# A nanobody against a MecI family transcriptional regulator

The surface this nanobody covers is mostly helical. One helix of the target, a MecI family transcriptional regulator from Actinomycetota, presents serines and threonines alongside an aspartate and a tryptophan, while the end of another helix and nearby loops offer backbone groups and nonpolar side chains.

Target sequence: MAKRNKQLQGLLGPLETDVMEMVWRLGDATVRDVHEELRNRRDLAYTTIMTTMARLASKGLLERDTSGLAHRYRPTVSREVYAKSTVTSVVDWLVQSFPEPAMSYFVEKIDDSGDPDVLSALRASIDAQRSDEDD

Starting nanobody: QVQLVETGGGLVQPGGSLKLSCAASGSISSFLHVGWYRQAPGKQRELVATMFSAGGTVSEDSVKGRFTISRDNAKNTVYLQMNSLKPEDTAVYYCNALRLVGSEREYWGQGTQVTVSS

Here is the predicted structure of the unmutated complex.
Amino acid sequence: MAKRNKQLQGLLGPLETDVMEMVWRLGDATVRDVHEELRNRRDLAYTTIMTTMARLASKGLLERDTSGLAHRYRPTVSREVYAKSTVTSVVDWLVQSFPEPAMSYFVEKIDDSGDPDVLSALRASIDAQRSDEDD
Amino acid sequence: QVQLVETGGGLVQPGGSLKLSCAASGSISSFLHVGWYRQAPGKQRELVATMFSAGGTVSEDSVKGRFTISRDNAKNTVYLQMNSLKPEDTAVYYCNALRLVGSEREYWGQGTQVTVSS
């Protein structure tokens, strides 16, 4: 009964994020590898790391190889693809959920920033929003 | 409040092909990834293939080279082209989407049956 809330976890928590960063850096890692890397920053049990890595695999972010004595994990996508997907999906959600406040904020930031990457992201979101508004 | 609807399942002979579609009622680019899972009778649900919003894809080893995931953002639709189908591919195929923000973050379709038999 208490485990129902785990099925609704789509957002990476702080520990999941730390684990993903370690596995991206290592490229291919066991639970022990990740546990050793994190022990300076977090006092966590080996089993907590093990559960976290299994959960990331069930979310499709890690692949588990069980062919050896210790299970090895590797990322399913690069950190760069994950980061770009995160930014794209969050910005698109904001524009869809709060179109007028989001557009007002982005227009203000264009005037202040001039950053080509911000301009490119904003234009893509604006173009998608205007296409959906046509009736 | 995005809805996911799968179509394209059916009965097919070994070696045949099917193309599954997952139509979303909202923008699929607002998800971290959208893809496909399957569940055979008596087995746990397993990932088949998923596509990240920035274009990266991942597929289970057993379907690599046979299944191709693609999408059409204008139609808010994700596709699974399944070639060289085998009896072990028989399962209910579910569309799944994961989002990092908002009140609801994980979405599942109702599933479509794929049966591969001689």

Numbering is sequential along each chain and follows no antibody scheme. All structures and outcomes here are computed predictions, and real binding may differ. Each variant is compared with its parent, the best design up to that point.

## S27D/S29A

Changing CDR1 by S27D/S29A is predicted to be harmful. In the parent, both serines hydrogen-bond to target D92, and binder S27 also reaches target Q96. The variant cannot be placed reliably on the target. Removing a hydroxyl and setting an acid beside an aspartate are both plausible costs. The starting design remains the parent.

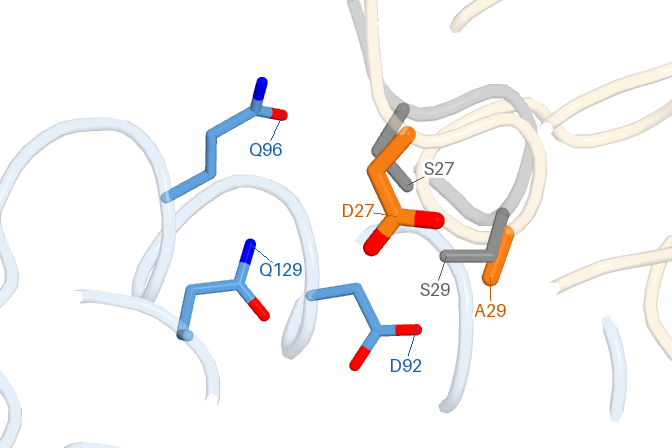
S27D/S29A near target D92, Q96 and Q129, with old side chains in gray, new ones in orange and target residues in blue. These views use one predicted model apiece and draw its polar contacts as dashes; the text goes by what most predictions agree on, which may be fewer bonds.

## G56D

G56D, in CDR2, is predicted to be very helpful. The glycine only grazes target V77 and V81, whereas the aspartate rests against V81. Elsewhere, binder S29 gains contact with target D92 and a hydrogen bond to target Q129, and binder S53 now bonds to target S85 through its own backbone. Replacing a flexible glycine may settle the loop, since a valine offers the charge itself nothing. This variant becomes the parent.

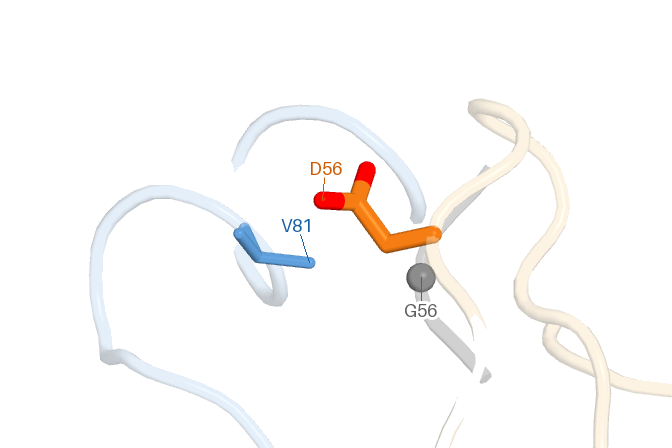
G56D beside target V81.

## S53N/G102E

The pair S53N/G102E is predicted to be very harmful. Binder S53 fits against target S85 and S89 and hydrogen-bonds to target T88, while G102, in the binder's CDR3, hardly reaches target W93. No dependable pose emerges for the variant, so neither change can be singled out, and both are dropped.

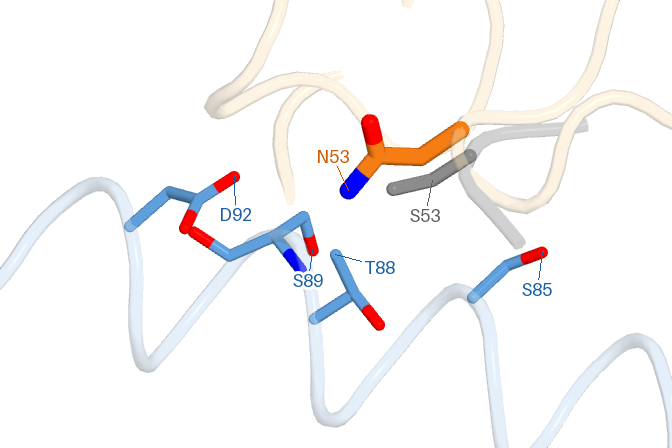
S53N among target S85, T88, S89 and D92.

## S30D/F31G

A strongly harmful effect is expected from S30D/F31G in CDR1. Binder S30 lies against target W93, and binder F31 only brushes target S89. The variant's placement is uncertain, but the new acid may be repelled by target D92, and losing the phenyl ring may loosen the loop. The parent is kept.

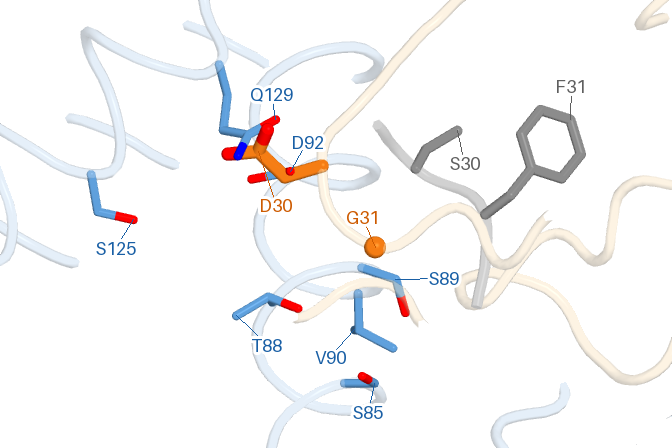
S30D/F31G laid onto the parent's pose, with target residues including S89, V90 and D92.

## G102K

On its own, G102K is predicted to be harmful. The lysine packs against target W93, which the glycine scarcely met, but binder S29 loses its hydrogen bond to target Q129. Added contact with the tryptophan seems insufficient to pay for a long, charged side chain here, and the change is discarded.

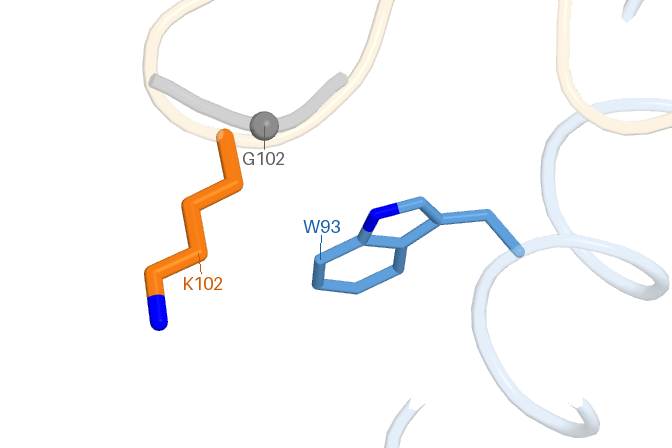
G102K next to target W93.

## F52K/S53T

In CDR2, F52K/S53T is predicted to be very harmful. Binder F52 covers a largely nonpolar patch made by target L61, V77 and S85, and binder S53 bonds to target S85 and T88. The variant has no trustworthy pose. Burying a charge on that patch would probably be costly, though the branched threonine may contribute. Neither change is retained.

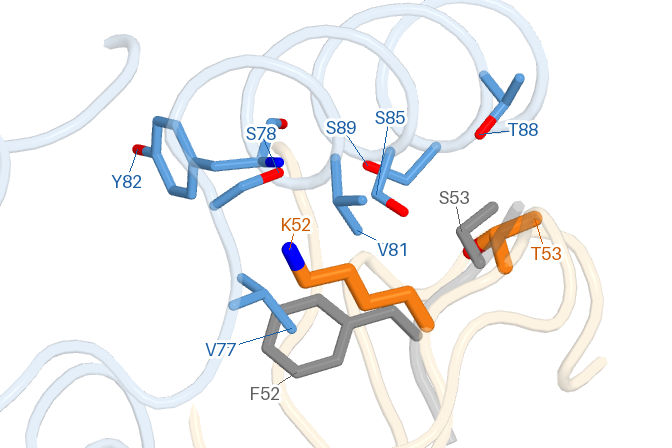
F52K/S53T laid onto the parent's pose, with target residues including V77, S85, T88 and S89.

## R99F

The prediction for R99F, in CDR3, is that it is harmful. Arginine and phenylalanine both lie against target W93, so the local contacts do not explain the result. Farther away, binder S29 loses its bond to target Q129, and binder D61 its salt bridge with target R74. The arginine stays.

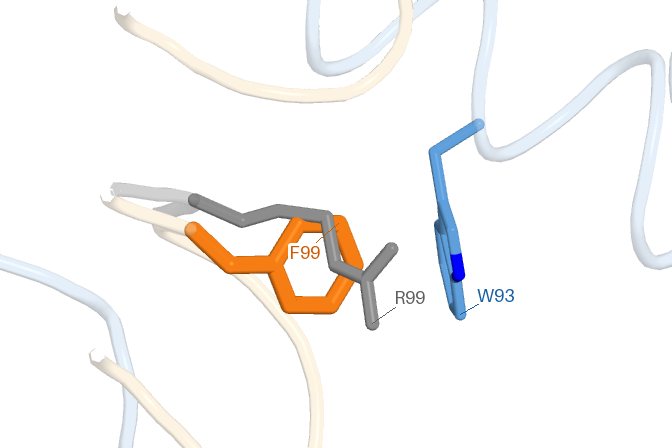
R99F beside target W93.

## S30L

S30L is predicted to be strongly harmful. The leucine keeps the serine's contact with target W93 and spreads onto target D92 and Q96, but neighboring binder S29 loses its hold on target D92 and Q129. The extra bulk may make room for itself by displacing CDR1. The parent is unchanged.

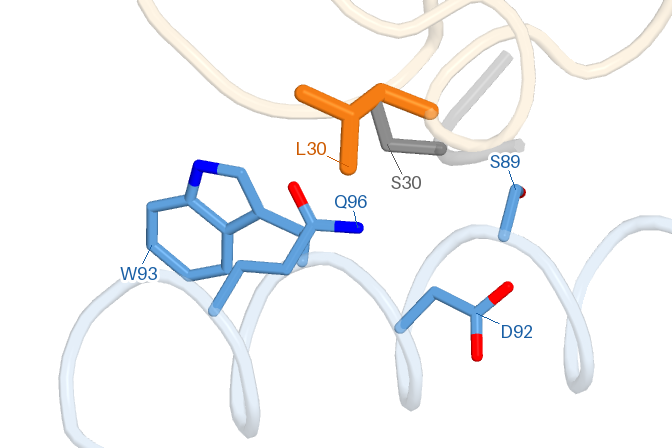
S30L with target S89, D92, W93 and Q96.

## S29R/S53H

Together, S29R/S53H are predicted to be helpful. Where binder S29 touched target D92 and bonded to target Q96 and Q129, the arginine lies along Q129 and forms a salt bridge with target D132. Binder H53 preserves the serine's contacts with target S85, T88 and S89 and adds a hydrogen bond to target D92. Both longer side chains thus bring a donor to an acid, and either could account for the gain. Both are carried forward.

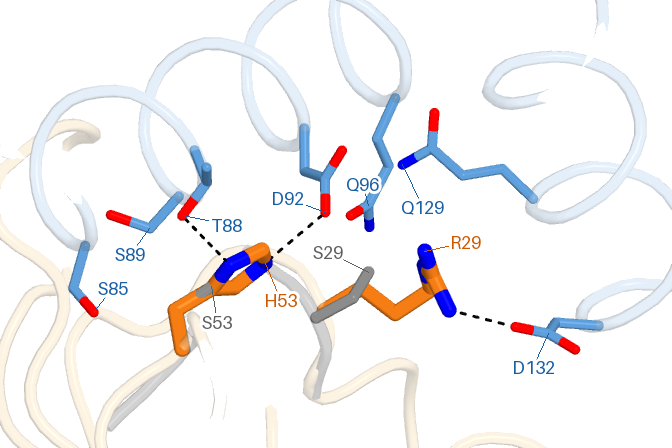
S29R/S53H with target S85, T88, S89, D92, Q96, Q129 and D132.

## R29S/H33N

R29S/H33N is expected to be very harmful. Back as a serine, binder residue 29 gives up target Q129 and D132 and only skims target D92 and Q96. Binder N33 bonds to the backbone of target K59, as the histidine did. The lost salt bridge is the likelier cause, although the pairing leaves this unproven. The parent stands.

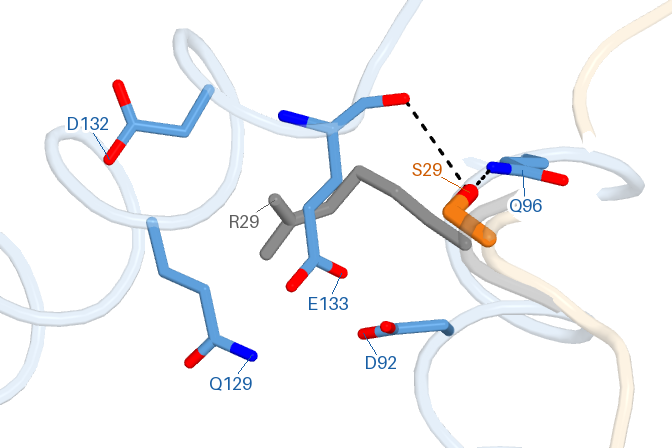
R29S near target D92, Q96, Q129, D132 and E133.

## E106N

A helpful effect is predicted for E106N in CDR3. The glutamate makes little contact with target S58, but the asparagine hydrogen-bonds to its backbone, plausibly because an amide can donate to a carbonyl and a carboxylate cannot. Binder E104 gains a salt bridge with target K59, though it also approaches the like charge of target E16. Binder L100 trades target T86 for target L12, and framework Y37 and D61 lose their bonds to the target. This variant is the new parent.

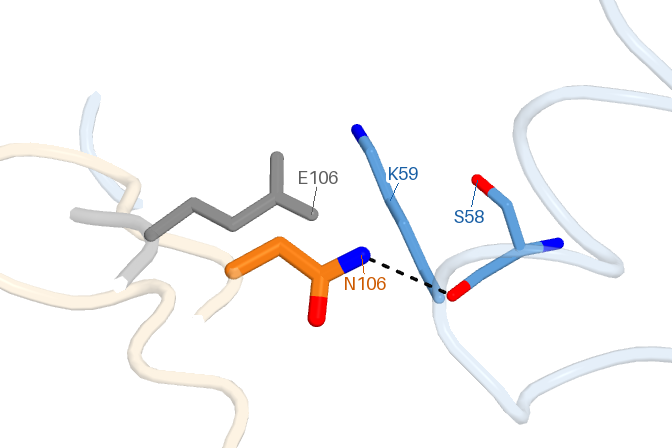
E106N beside target S58 and K59.

## L32F/L100S

The combination L32F/L100S is predicted to be harmful. Binder F32 extends the leucine's contacts with target Y82 and S85 to target L11, L61 and T86, but binder F52 loses touch with L61. Binder S100 bonds to target S89, giving up the leucine's packing against target L12 and its backbone bond to target L11. Crowding between the rings or lost nonpolar contact could be responsible. Both leucines are kept.

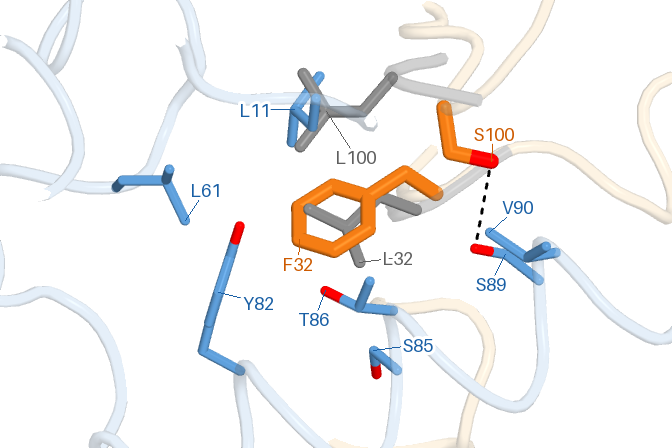
L32F/L100S among target L11, L61, Y82, S85, T86, S89 and V90.

## H53T

The single change H53T is predicted to be very harmful. Threonine still touches target S85 and T88, but lacks the histidine's hydrogen bonds to target S85, T88 and D92. Binder N106 also loses its bond to target S58. A short, branched side chain apparently cannot span this stretch of helix, and the histidine remains.

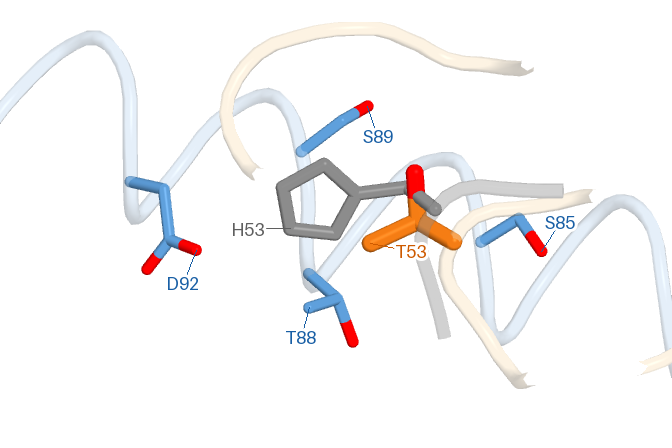
H53T against target S85, T88, S89 and D92.

## H53Y/L98D

H53Y/L98D is predicted to be strongly harmful. In the parent, binder H53 bonds to target T88 and D92, and binder L98 leans on target K59. The variant yields no reliable complex. Tyrosine may be too large for the histidine's site, or aspartate may be a poor substitute for nonpolar packing, even beside a lysine. Both changes are set aside.

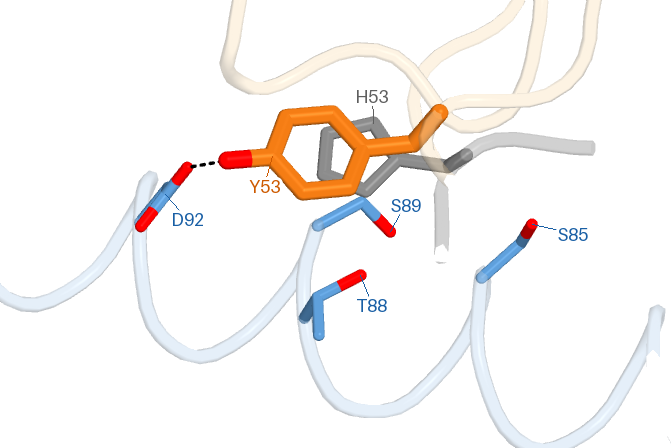
H53Y with target S85, T88, S89 and D92.

## H33N/G102P

H33N/G102P is predicted to be helpful. Binder N33 maintains the bond to the backbone of target K59, while binder P102 sits against target W93, which the glycine barely reached. Binder S30 gains a backbone bond to target S89, and framework Y37 bonds to the backbone of target A57. Proline may stiffen CDR3 while offering a compact nonpolar face to the tryptophan, but its share is not isolated. Both changes enter the parent.

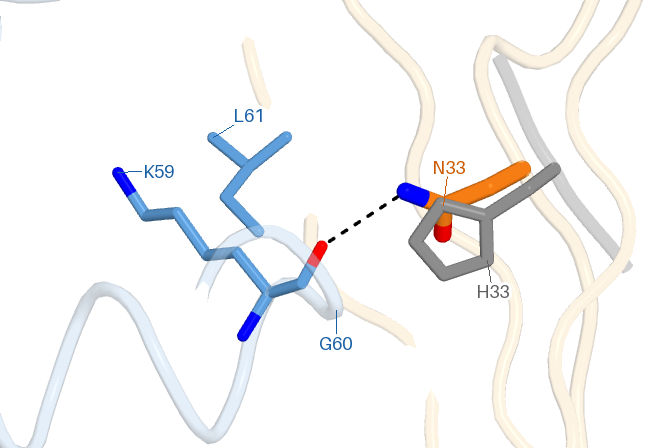
H33N near target K59, G60 and L61.

## F52V/V58Q

A very harmful outcome is predicted for F52V/V58Q. Binder V52 still meets target V77 and S85 but falls short of target L61, whereas binder Q58 keeps the valine's contact with target T76. In CDR1, R29 and S30 lose their bonds to target Q129 and S89, respectively. Incomplete cover of the nonpolar patch is a reasonable, unconfirmed explanation. The variant is dropped.

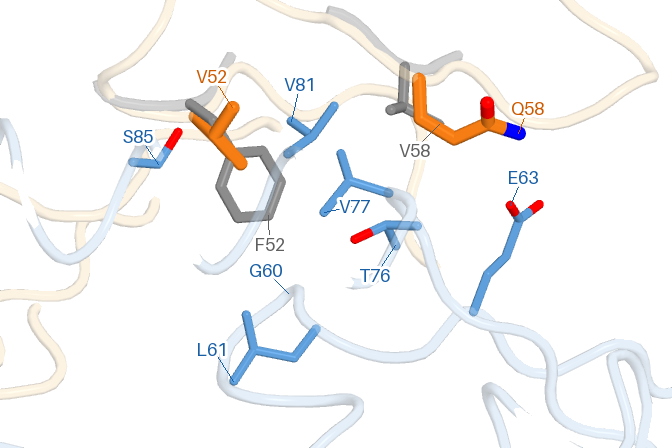
F52V/V58Q with target residues including L61, T76, V77 and S85.

## L98K

By itself, L98K is predicted to be very harmful. Like the leucine, the lysine lies against target K59, and it adds a hydrogen bond to that residue's backbone. It also brings positive charges together, which may outweigh the new bond. Binder R29 loses its bond to target Q129, and binder S30 its contacts with target S89 and D92. The leucine is retained.

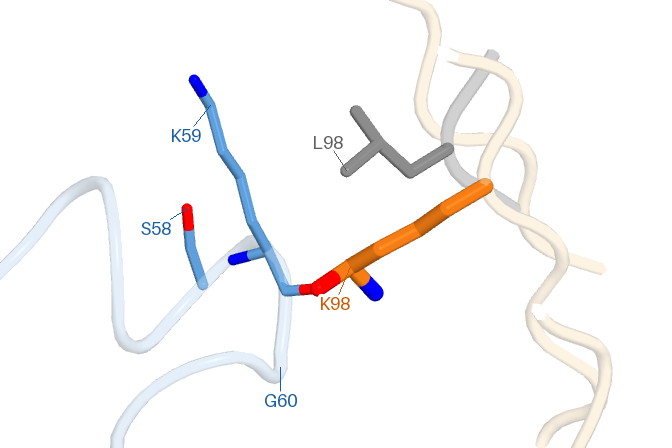
L98K beside target S58, K59 and G60.

## A54G/P102K

A54G/P102K is expected to be harmful. Binder A54 nestles against target K84 and S85 and bonds to S85 through its backbone, whereas glycine merely skims target T88. Binder K102 touches target W93, as the proline did, and binder R29 loses its bond to target Q129. Both changes could make their loops more flexible, and neither is adopted.

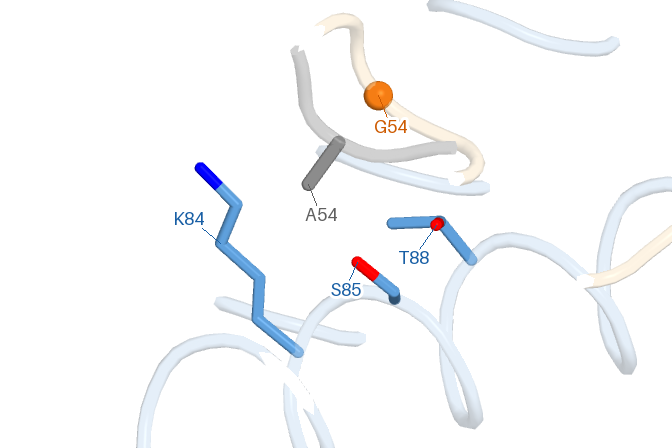
A54G near target K84, S85 and T88.

## The resulting design

The best design overall carries S29R/H33N/S53H/G56D/G102P/E106N and is predicted to be far better than the starting nanobody, with a confidently modelled interface.

Final sequence: QVQLVETGGGLVQPGGSLKLSCAASGSIRSFLNVGWYRQAPGKQRELVATMFHAGDTVSEDSVKGRFTISRDNAKNTVYLQMNSLKPEDTAVYYCNALRLVPSERNYWGQGTQVTVSS

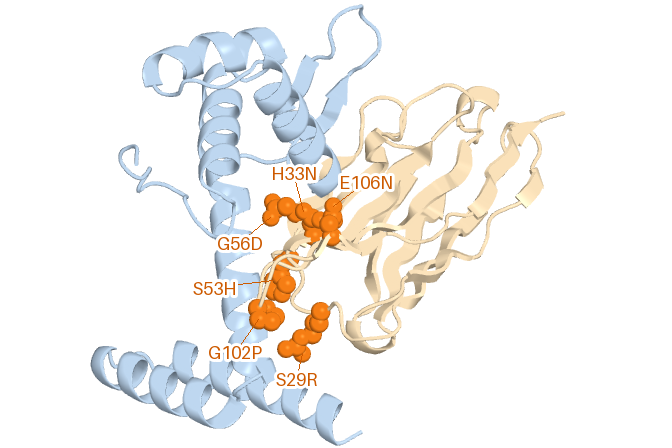
The whole final complex, with the target in pale blue, the binder in pale orange and side chains that differ from the start as orange spheres.

## What this target wants from a binder

Along the target helix bearing S85, T88, D92 and Q96, and toward target D132, the predictions favor hydrogen-bond donors of suitable reach: serines at binder positions 27 and 30, arginine at 29 and histidine at 53. Near the backbone of target S58 and K59, they favor a neutral amide at binder 106 and accommodate another at 33, with binder E104 pairing with the lysine.

Nonpolar contacts carry much of the remaining interface. The favored binder has an aromatic ring at 52 over target L61 and V77, leucines at 32, 98 and 100, alanine at 54, and compact V101 and P102 against target W93. At binder 56, an aspartate touching target V81 is much preferred to glycine. Of the retained changes, only G56D and E106N are introduced alone, although H53T separately supports the histidine.

The predictions argue against bulk at binder 30, threonine at 53, lysine at 98 or 102, and phenylalanine at 99. Less certainly, because the evidence comes from paired changes, they disfavor acids in CDR1 near target D92 and loss of the ring at binder 52. An added contact is no guarantee of improvement: S30L, G102K and L98K each gain locally while CDR1 loses contacts elsewhere.